The target is an NlpC/P60 domain-containing protein from Rhodobacterales.

Target sequence: MTAAAGHWTARWIGRPWVPGTGDCWSLARAVWAAEFGRVVPPVPVDPSSWRAGARAIAAALPDWLPADPPAEGDGVLMAQGRHPCHIGLWVAPAPGQPGRVLHSIERAGAICTPVDRLGLLGYRVVNCLRHRDWVVP

Starting minibinder sequence: SIPFEEIISINEKLGSENGISKEDVIIVMAALINAVGGNDEVSYDDIIANLKEEKSFLEKQPADNSQAIKLIDLMLEEIEKLKAAA

Structure prediction before any mutation:
């Protein structure tokens, strides 16, 4: 797996999916801390089923505000079918390009997917989200 | 070079013809999307290199990736044929 040279996403792409340390939420938390200086608490249930993922996401949502348009590092909430069950980070587009989502998928690891191609992986974007603590007064 | 739409069509067709599970087709699809990025096409050499890299990655994982690896091998064979004919 390859990444754009020099971009902050480059060191994350290719990391294996590992429950509790490298899954979708754990990857997002690690990136937020390392690249954005932002601490987001872990959720109680990890990994594994879509139900566990959906419950973890629902438990976290009250602290998150809609982000429209999304900015670099905002959360991207995704669904398979009707259930929000997956999270990634917004990667702002280069000119003439769609935005991308950095996310970790079981068996694929950390990848960066153009938003208009998420459907090929069975994902649909539900919302882009920004944690209330990141909003500067 | 080969159009992205042709690559995804080949992946889906080979997966279906060889009884590869939808989950495994999606794993290979993720690698193809990562190789092409947001572009409408990719060079034969780039897609071949990326598929070989993904195969190596999957071989090192604890999960059973035998069907995804089989699909990658089929993809490599087909793309090499297309490259030779180009």
């Amino acid at each position: 797996m390859t990444a754009a040279a020099g971009h902050w996403t480059a060191r994350w792409i290719g990391r294996p999916w590992v429950p509790g340390t490298g899954d979708c939420w754990s990857l997002a938390r690690a990136v937020w801390a390392a690249e954005f200086g932002r601490v987001v608490p872990p959720v109680p249930v990890d990994p594994s089923s879509w139900r566990a993922g959906a419950r973890a996401i629902a438990a976290a949502l009250p602290d998150w505000l809609p982000a429209d348009p999304p900015a670099e590092g905002d959360g991207v909430l995704m669904a398979q079918g009707r259930h929000p069950c997956h999270i990634g980070l917004w990667v702002a587009p280069a000119p003439g390009q769609p935005g991308r989502v950095l996310h970790s998928i079981e068996r694929a690891g950390a990848i960066c997917t153009p938003v208009d191609r998420l459907g090929l992986l069975g994902y649909r974007v539900v919302n882009c989200l920004r944690h209330r603590d990141w909003v500067v007064p | 070079s080969i159009p992205f739409e042709e690559i995804i069509s080949i992946n889906e067709k080979l997966g279906s013809e060889n009884g590869i599970s939808k989950e495994d087709v999606i794993i290979v699809m993720a690698a193809l999307i990562n190789a092409v990025g947001g572009n409408d096409e990719v060079s034969y050499d780039d897609i071949i290199a990326n598929l070989k890299e993904e195969k190596s990655f999957l071989e090192k994982q604890p999960a059973d990736n035998s069907q995804a690896i089989k699909l990658i091998d089929l993809m490599l064979e087909e793309i090499e044929k297309l490259k030779a004919a180009a």

All structures and effects on binding are computed rather than measured, reflecting how a structure prediction model judges each interface.

The first step, I27T/F57Y in the binder, ranks lower than the start, which remains the working design. Originally, I27 in helix 2 rests against target R107, while F57 in helix 3 grazes target G14, R107 and A108. Both substitutions add a hydroxyl to a nonpolar site, but the variant cannot be placed reliably on the target, so its contacts offer no explanation.

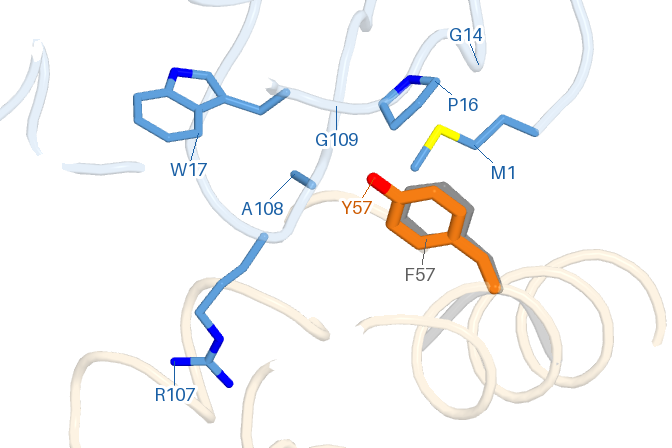
F57Y is overlaid on the earlier pose near target G14, P16, R107 and A108, with the old side chain gray, the new one orange and target residues blue. Here and below, any dashes link polar atoms that lie close in one sampled model; only those that persist from model to model count as bonds in the text.

With E23S, predicted affinity increases greatly, and the variant becomes the working design. Binder E23 in helix 2 forms a salt bridge with target R107, which serine hardly reaches. Elsewhere, binder N34 gains a hydrogen bond to the backbone of target C112, and binder F57 settles against target P16. Giving up the salt bridge may let the binder sit more favorably overall.

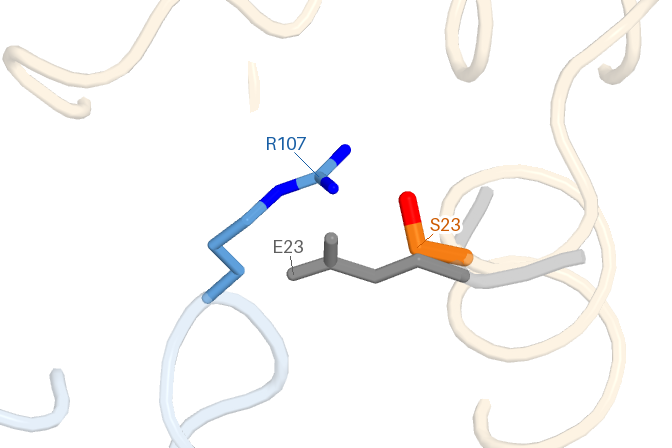
E23S is shown beside target R107.

F4D/I33L underperforms badly in silico and is dropped. In the working design, F4 in helix 1 lies against target R117 and L120, and I33 in helix 2 meets these and target L121. The variant has no dependable binding pose. A charge beside the leucines or altered branching at position 33 could disrupt this hydrophobic cluster, but the effects are not separated.

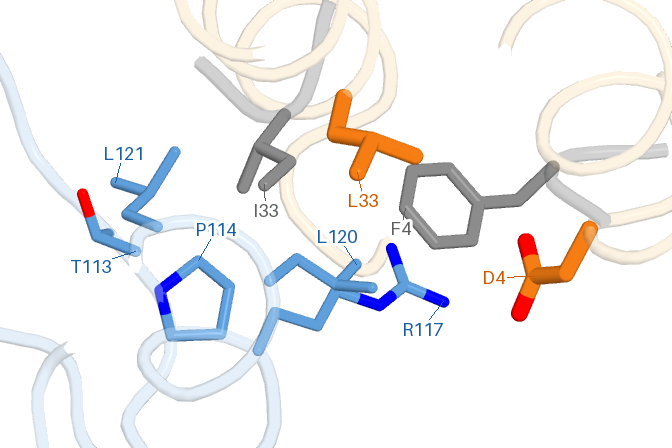
F4D/I33L is overlaid on the earlier pose near target R117, L120 and L121.

The modelled interaction gets weaker with F4Y/V36I, so neither is kept. Binder Y4 retains phenylalanine's packing against target R117 but loses that against L120, while binder position 36 only brushes R117 with either side chain. The lost leucine contact is a plausible cause, although V36I may contribute.

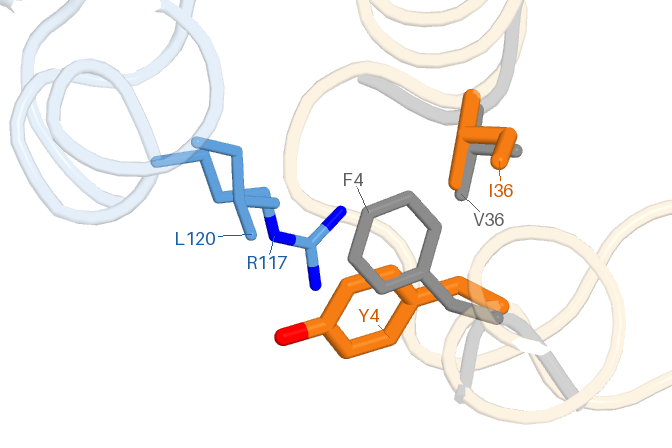
F4Y/V36I is shown with target R117 and L120.

S23G/I27V ranks worse than the working design and is set aside. Binder position 23 still skims target R107 and position 27 still leans on it, so the contacts do not explain the result. Glycine's low helix propensity or valine's smaller surface might matter.

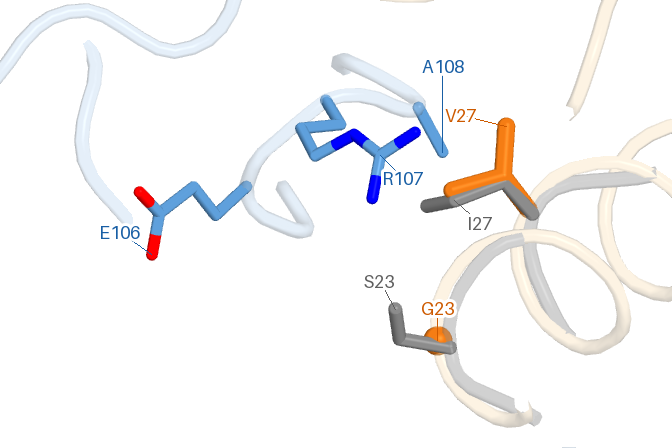
S23G/I27V appears alongside target E106, R107 and A108.

For V36A, predicted affinity decreases, and valine stays. Both side chains at this helix 2 position make only marginal contact with target R117. However, binder M29 and A30 lose their packing against target L121, and binder N34 loses its packing against target I111, although binder F57 gains target R107. Valine may therefore support the interface indirectly, by helping to seat helix 2.

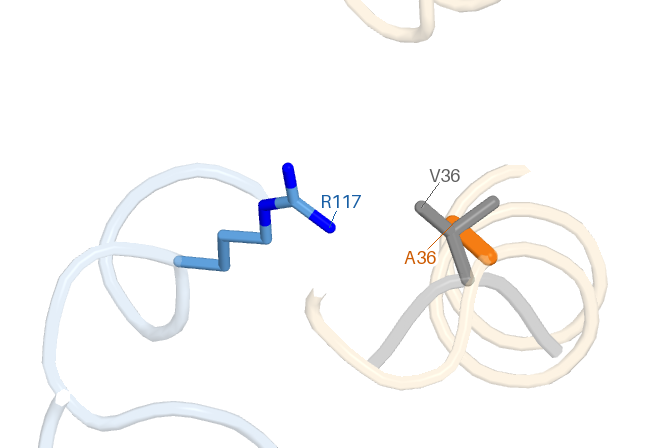
V36A is shown next to target R117.

N34S/N39V ranks far lower and is rejected. Binder N34 lies against target I111 and hydrogen-bonds to the C112 backbone, whereas the shorter serine loses that bond and scarcely meets I111. Binder F57 also loses its packing against target P16 and A108. Because the backbone hydrogen bond from binder position 39 to target R117 survives, N34S is the likelier cause, though it is not tested alone.

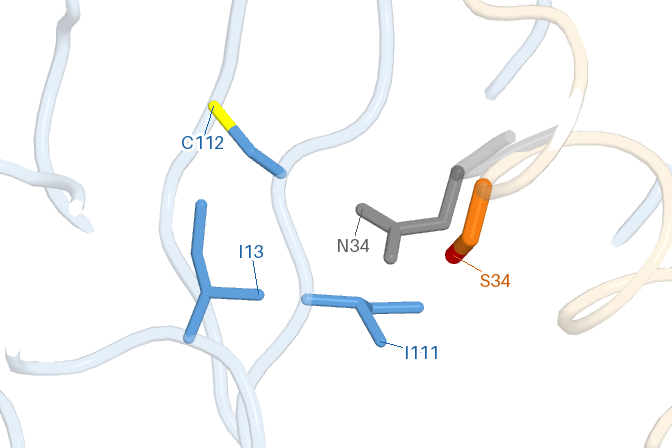
N34S is shown among target I13, I111 and C112.

E77K leaves the ranking essentially unchanged and is not adopted. Neither glutamate nor lysine at this site in binder helix 4 makes lasting contact with the target, consistent with the charge reversal having little effect.

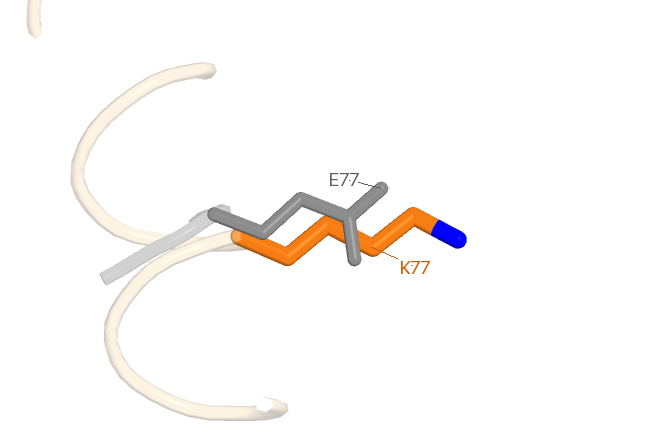
E77K is shown with no target residue close enough to draw.

With G37T/Q61I, the modelled interaction gets much weaker, and the pair is discarded. Both sites lie in binder loops, where G37 makes a backbone hydrogen bond to target R117 and Q61 lightly touches target P16. The variant's placement is too uncertain to assign contacts. Threonine may resist a backbone shape that glycine allows, but a role for Q61I cannot be excluded.

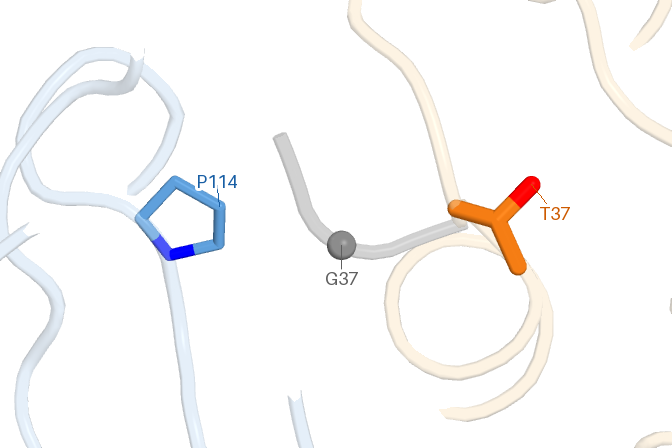
G37T is overlaid on the earlier pose near target P114.

A30V underperforms the working design in silico, so alanine is retained. Binder A30 in helix 2 sits against target L121, and valine extends this packing to A108 and I111. Yet binder N34 loses its hold on target I111 and the C112 backbone, and binder F57 loses target P16. The branched side chain seems to win local contacts by displacing more useful ones.

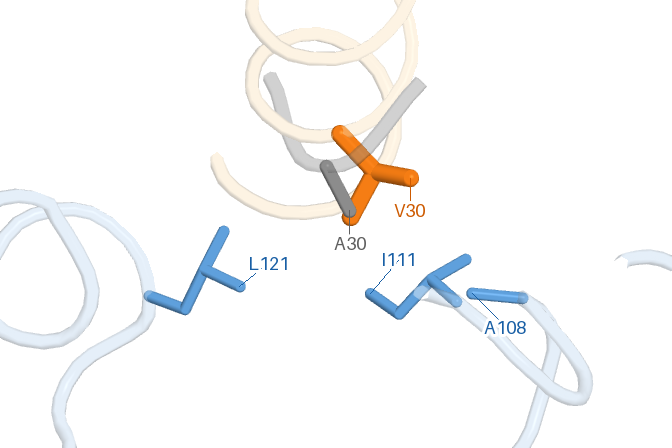
A30V is shown with target A108, I111 and L121.

L32I/N39K ranks higher, and both substitutions enter the working design. Binder position 32 has no persistent target contact before or after, and K39 preserves the backbone hydrogen bond to target R117. The contacts shift elsewhere: binder F57 moves from target P16 and A108 to I13 and G14, binder Q61 gains target P16, and binder I26 loses target L121. This suggests a repositioning that cannot be credited to either substitution alone.

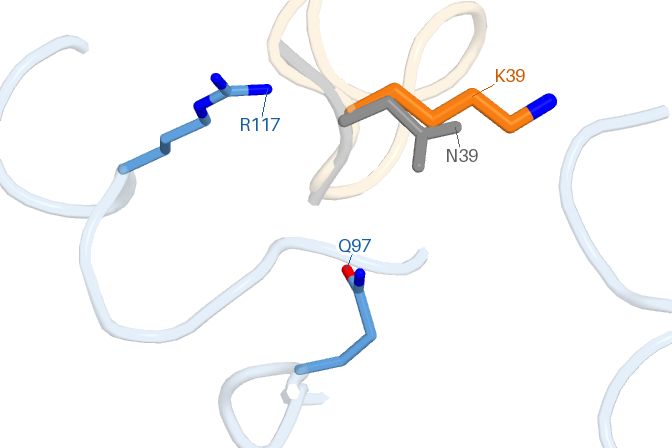
N39K appears near target Q97 and R117.

Predicted affinity increases with A31R, which is carried forward. Alanine at this helix 2 site makes no sustained target contact, but arginine lies along target A108 and I111 and hydrogen-bonds to the A108 backbone. Its long aliphatic stem and polar tip probably suit this mix of nonpolar surface and accessible backbone. Binder I26 regains target L121 and binder F57 trades target I13 for A108, while binder Q61 releases target P16 and the W17 backbone.

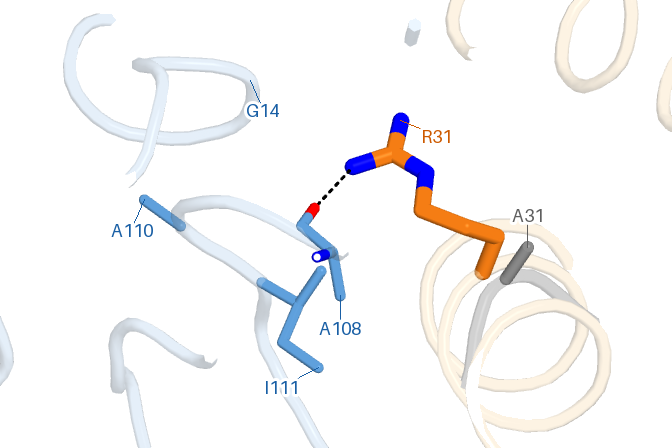
A31R is shown with target G14, A108, A110 and I111.

M29W/D40E ranks about level with the working design, which stays as it is. Binder M29 meets target L120 and L121, whereas tryptophan keeps only L120. The salt bridge from binder loop residue D40 to target R117 fades to a glancing contact with glutamate. These losses do not account for the unchanged ranking.

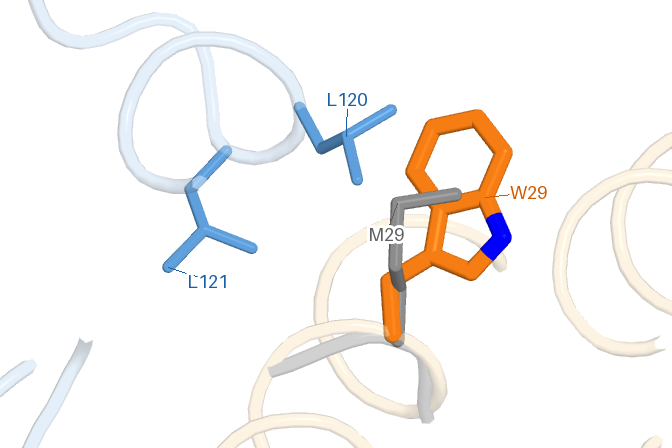
M29W is shown beside target L120 and L121.

F4E/I26L ranks worse and is not kept. Binder position 4 exchanges packing against target R117 and L120 for a salt bridge to R117, which binder E5 also engages. Meanwhile, the binder loop loses its links to that arginine through G37, K39 and D40, and binder L26 only grazes target L120 and L121, where isoleucine rests firmly on L121. The acidic residues may draw R117 away from the loop, though poorer hydrophobic packing could also be responsible.

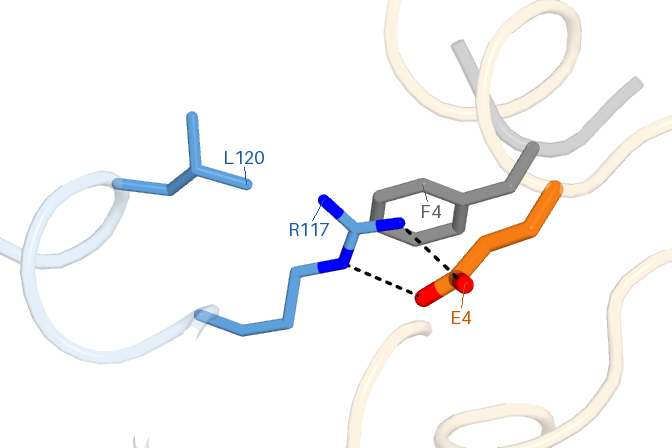
F4E is shown with target R117 and L120.

The modelled interaction is about as strong with S16K as without it, and serine remains. This position in binder helix 1 forms no stable target contact with either side chain, so the added charge has no evident partner.

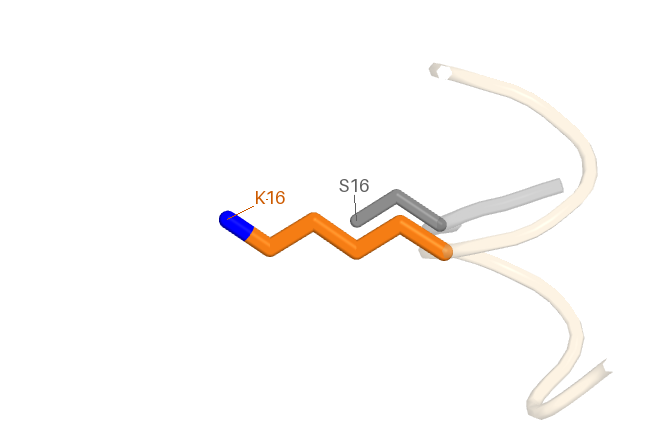
S16K is shown without any target residue in drawing range.

A30S/D64N performs much like the working design in silico and is not taken up. Binder S30 keeps alanine's packing against target L121, and binder loop position 64 stays at the fringe of target R107. Together with A30V, this suggests that small size matters more than strict hydrophobicity at position 30.

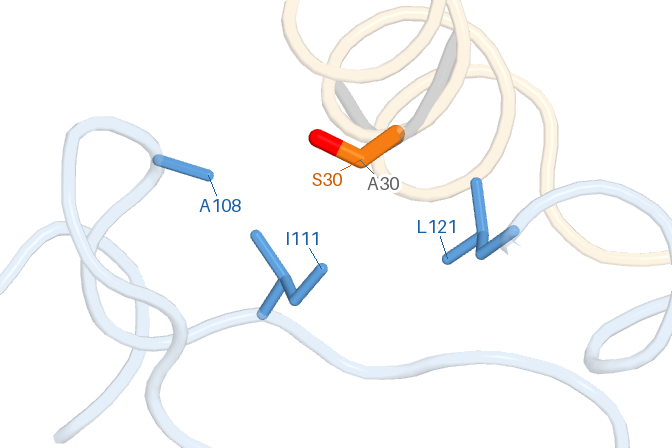
A30S appears among target A108, I111 and L121.

The best design overall carries E23S/A31R/L32I/N39K. It ranks far higher than the start, and its interface is predicted with confidence.

Final sequence: SIPFEEIISINEKLGSENGISKSDVIIVMARIINAVGGKDEVSYDDIIANLKEEKSFLEKQPADNSQAIKLIDLMLEEIEKLKAAA

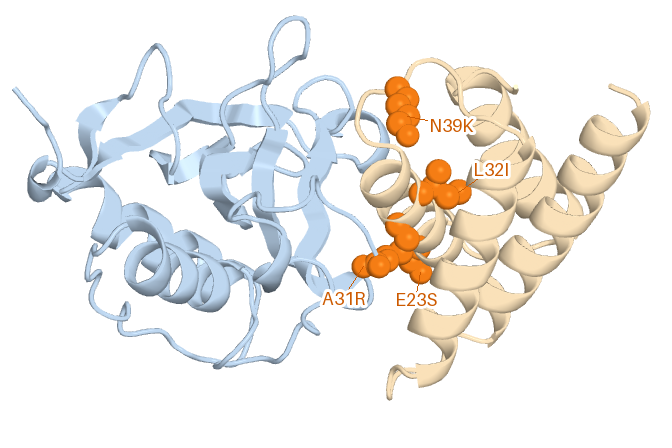
The final complex shows the target in pale blue and the binder in pale orange, with side chains that differ from the start as orange spheres.

Against this target, the predictions favor hydrophobic cover for L120 and L121, supplied by binder F4, I8, I26, M29, A30 and I33, with a small side chain at position 30 and valine at 36 in apparent support. They also favor polar side chains long enough to reach the target backbone while packing against I111, as binder R31 does at A108 and N34 at C112. Target R117 is held by the binder loop through the G37 and K39 backbones and a seemingly dispensable D40 salt bridge. Target R107 is met by binder D24, I27, A63 and N65, with serine preferred over glutamate at position 23, while binder F57 covers target G14 and A108.

The predictions disfavor valine at binder position 30 and alanine at 36. On the less certain evidence of paired substitutions, they also argue against making F4 more polar, shortening I27 or N34, or replacing G37. An added salt bridge or packing contact appears unhelpful when it costs the hydrogen bonds that seat the rest of the binder.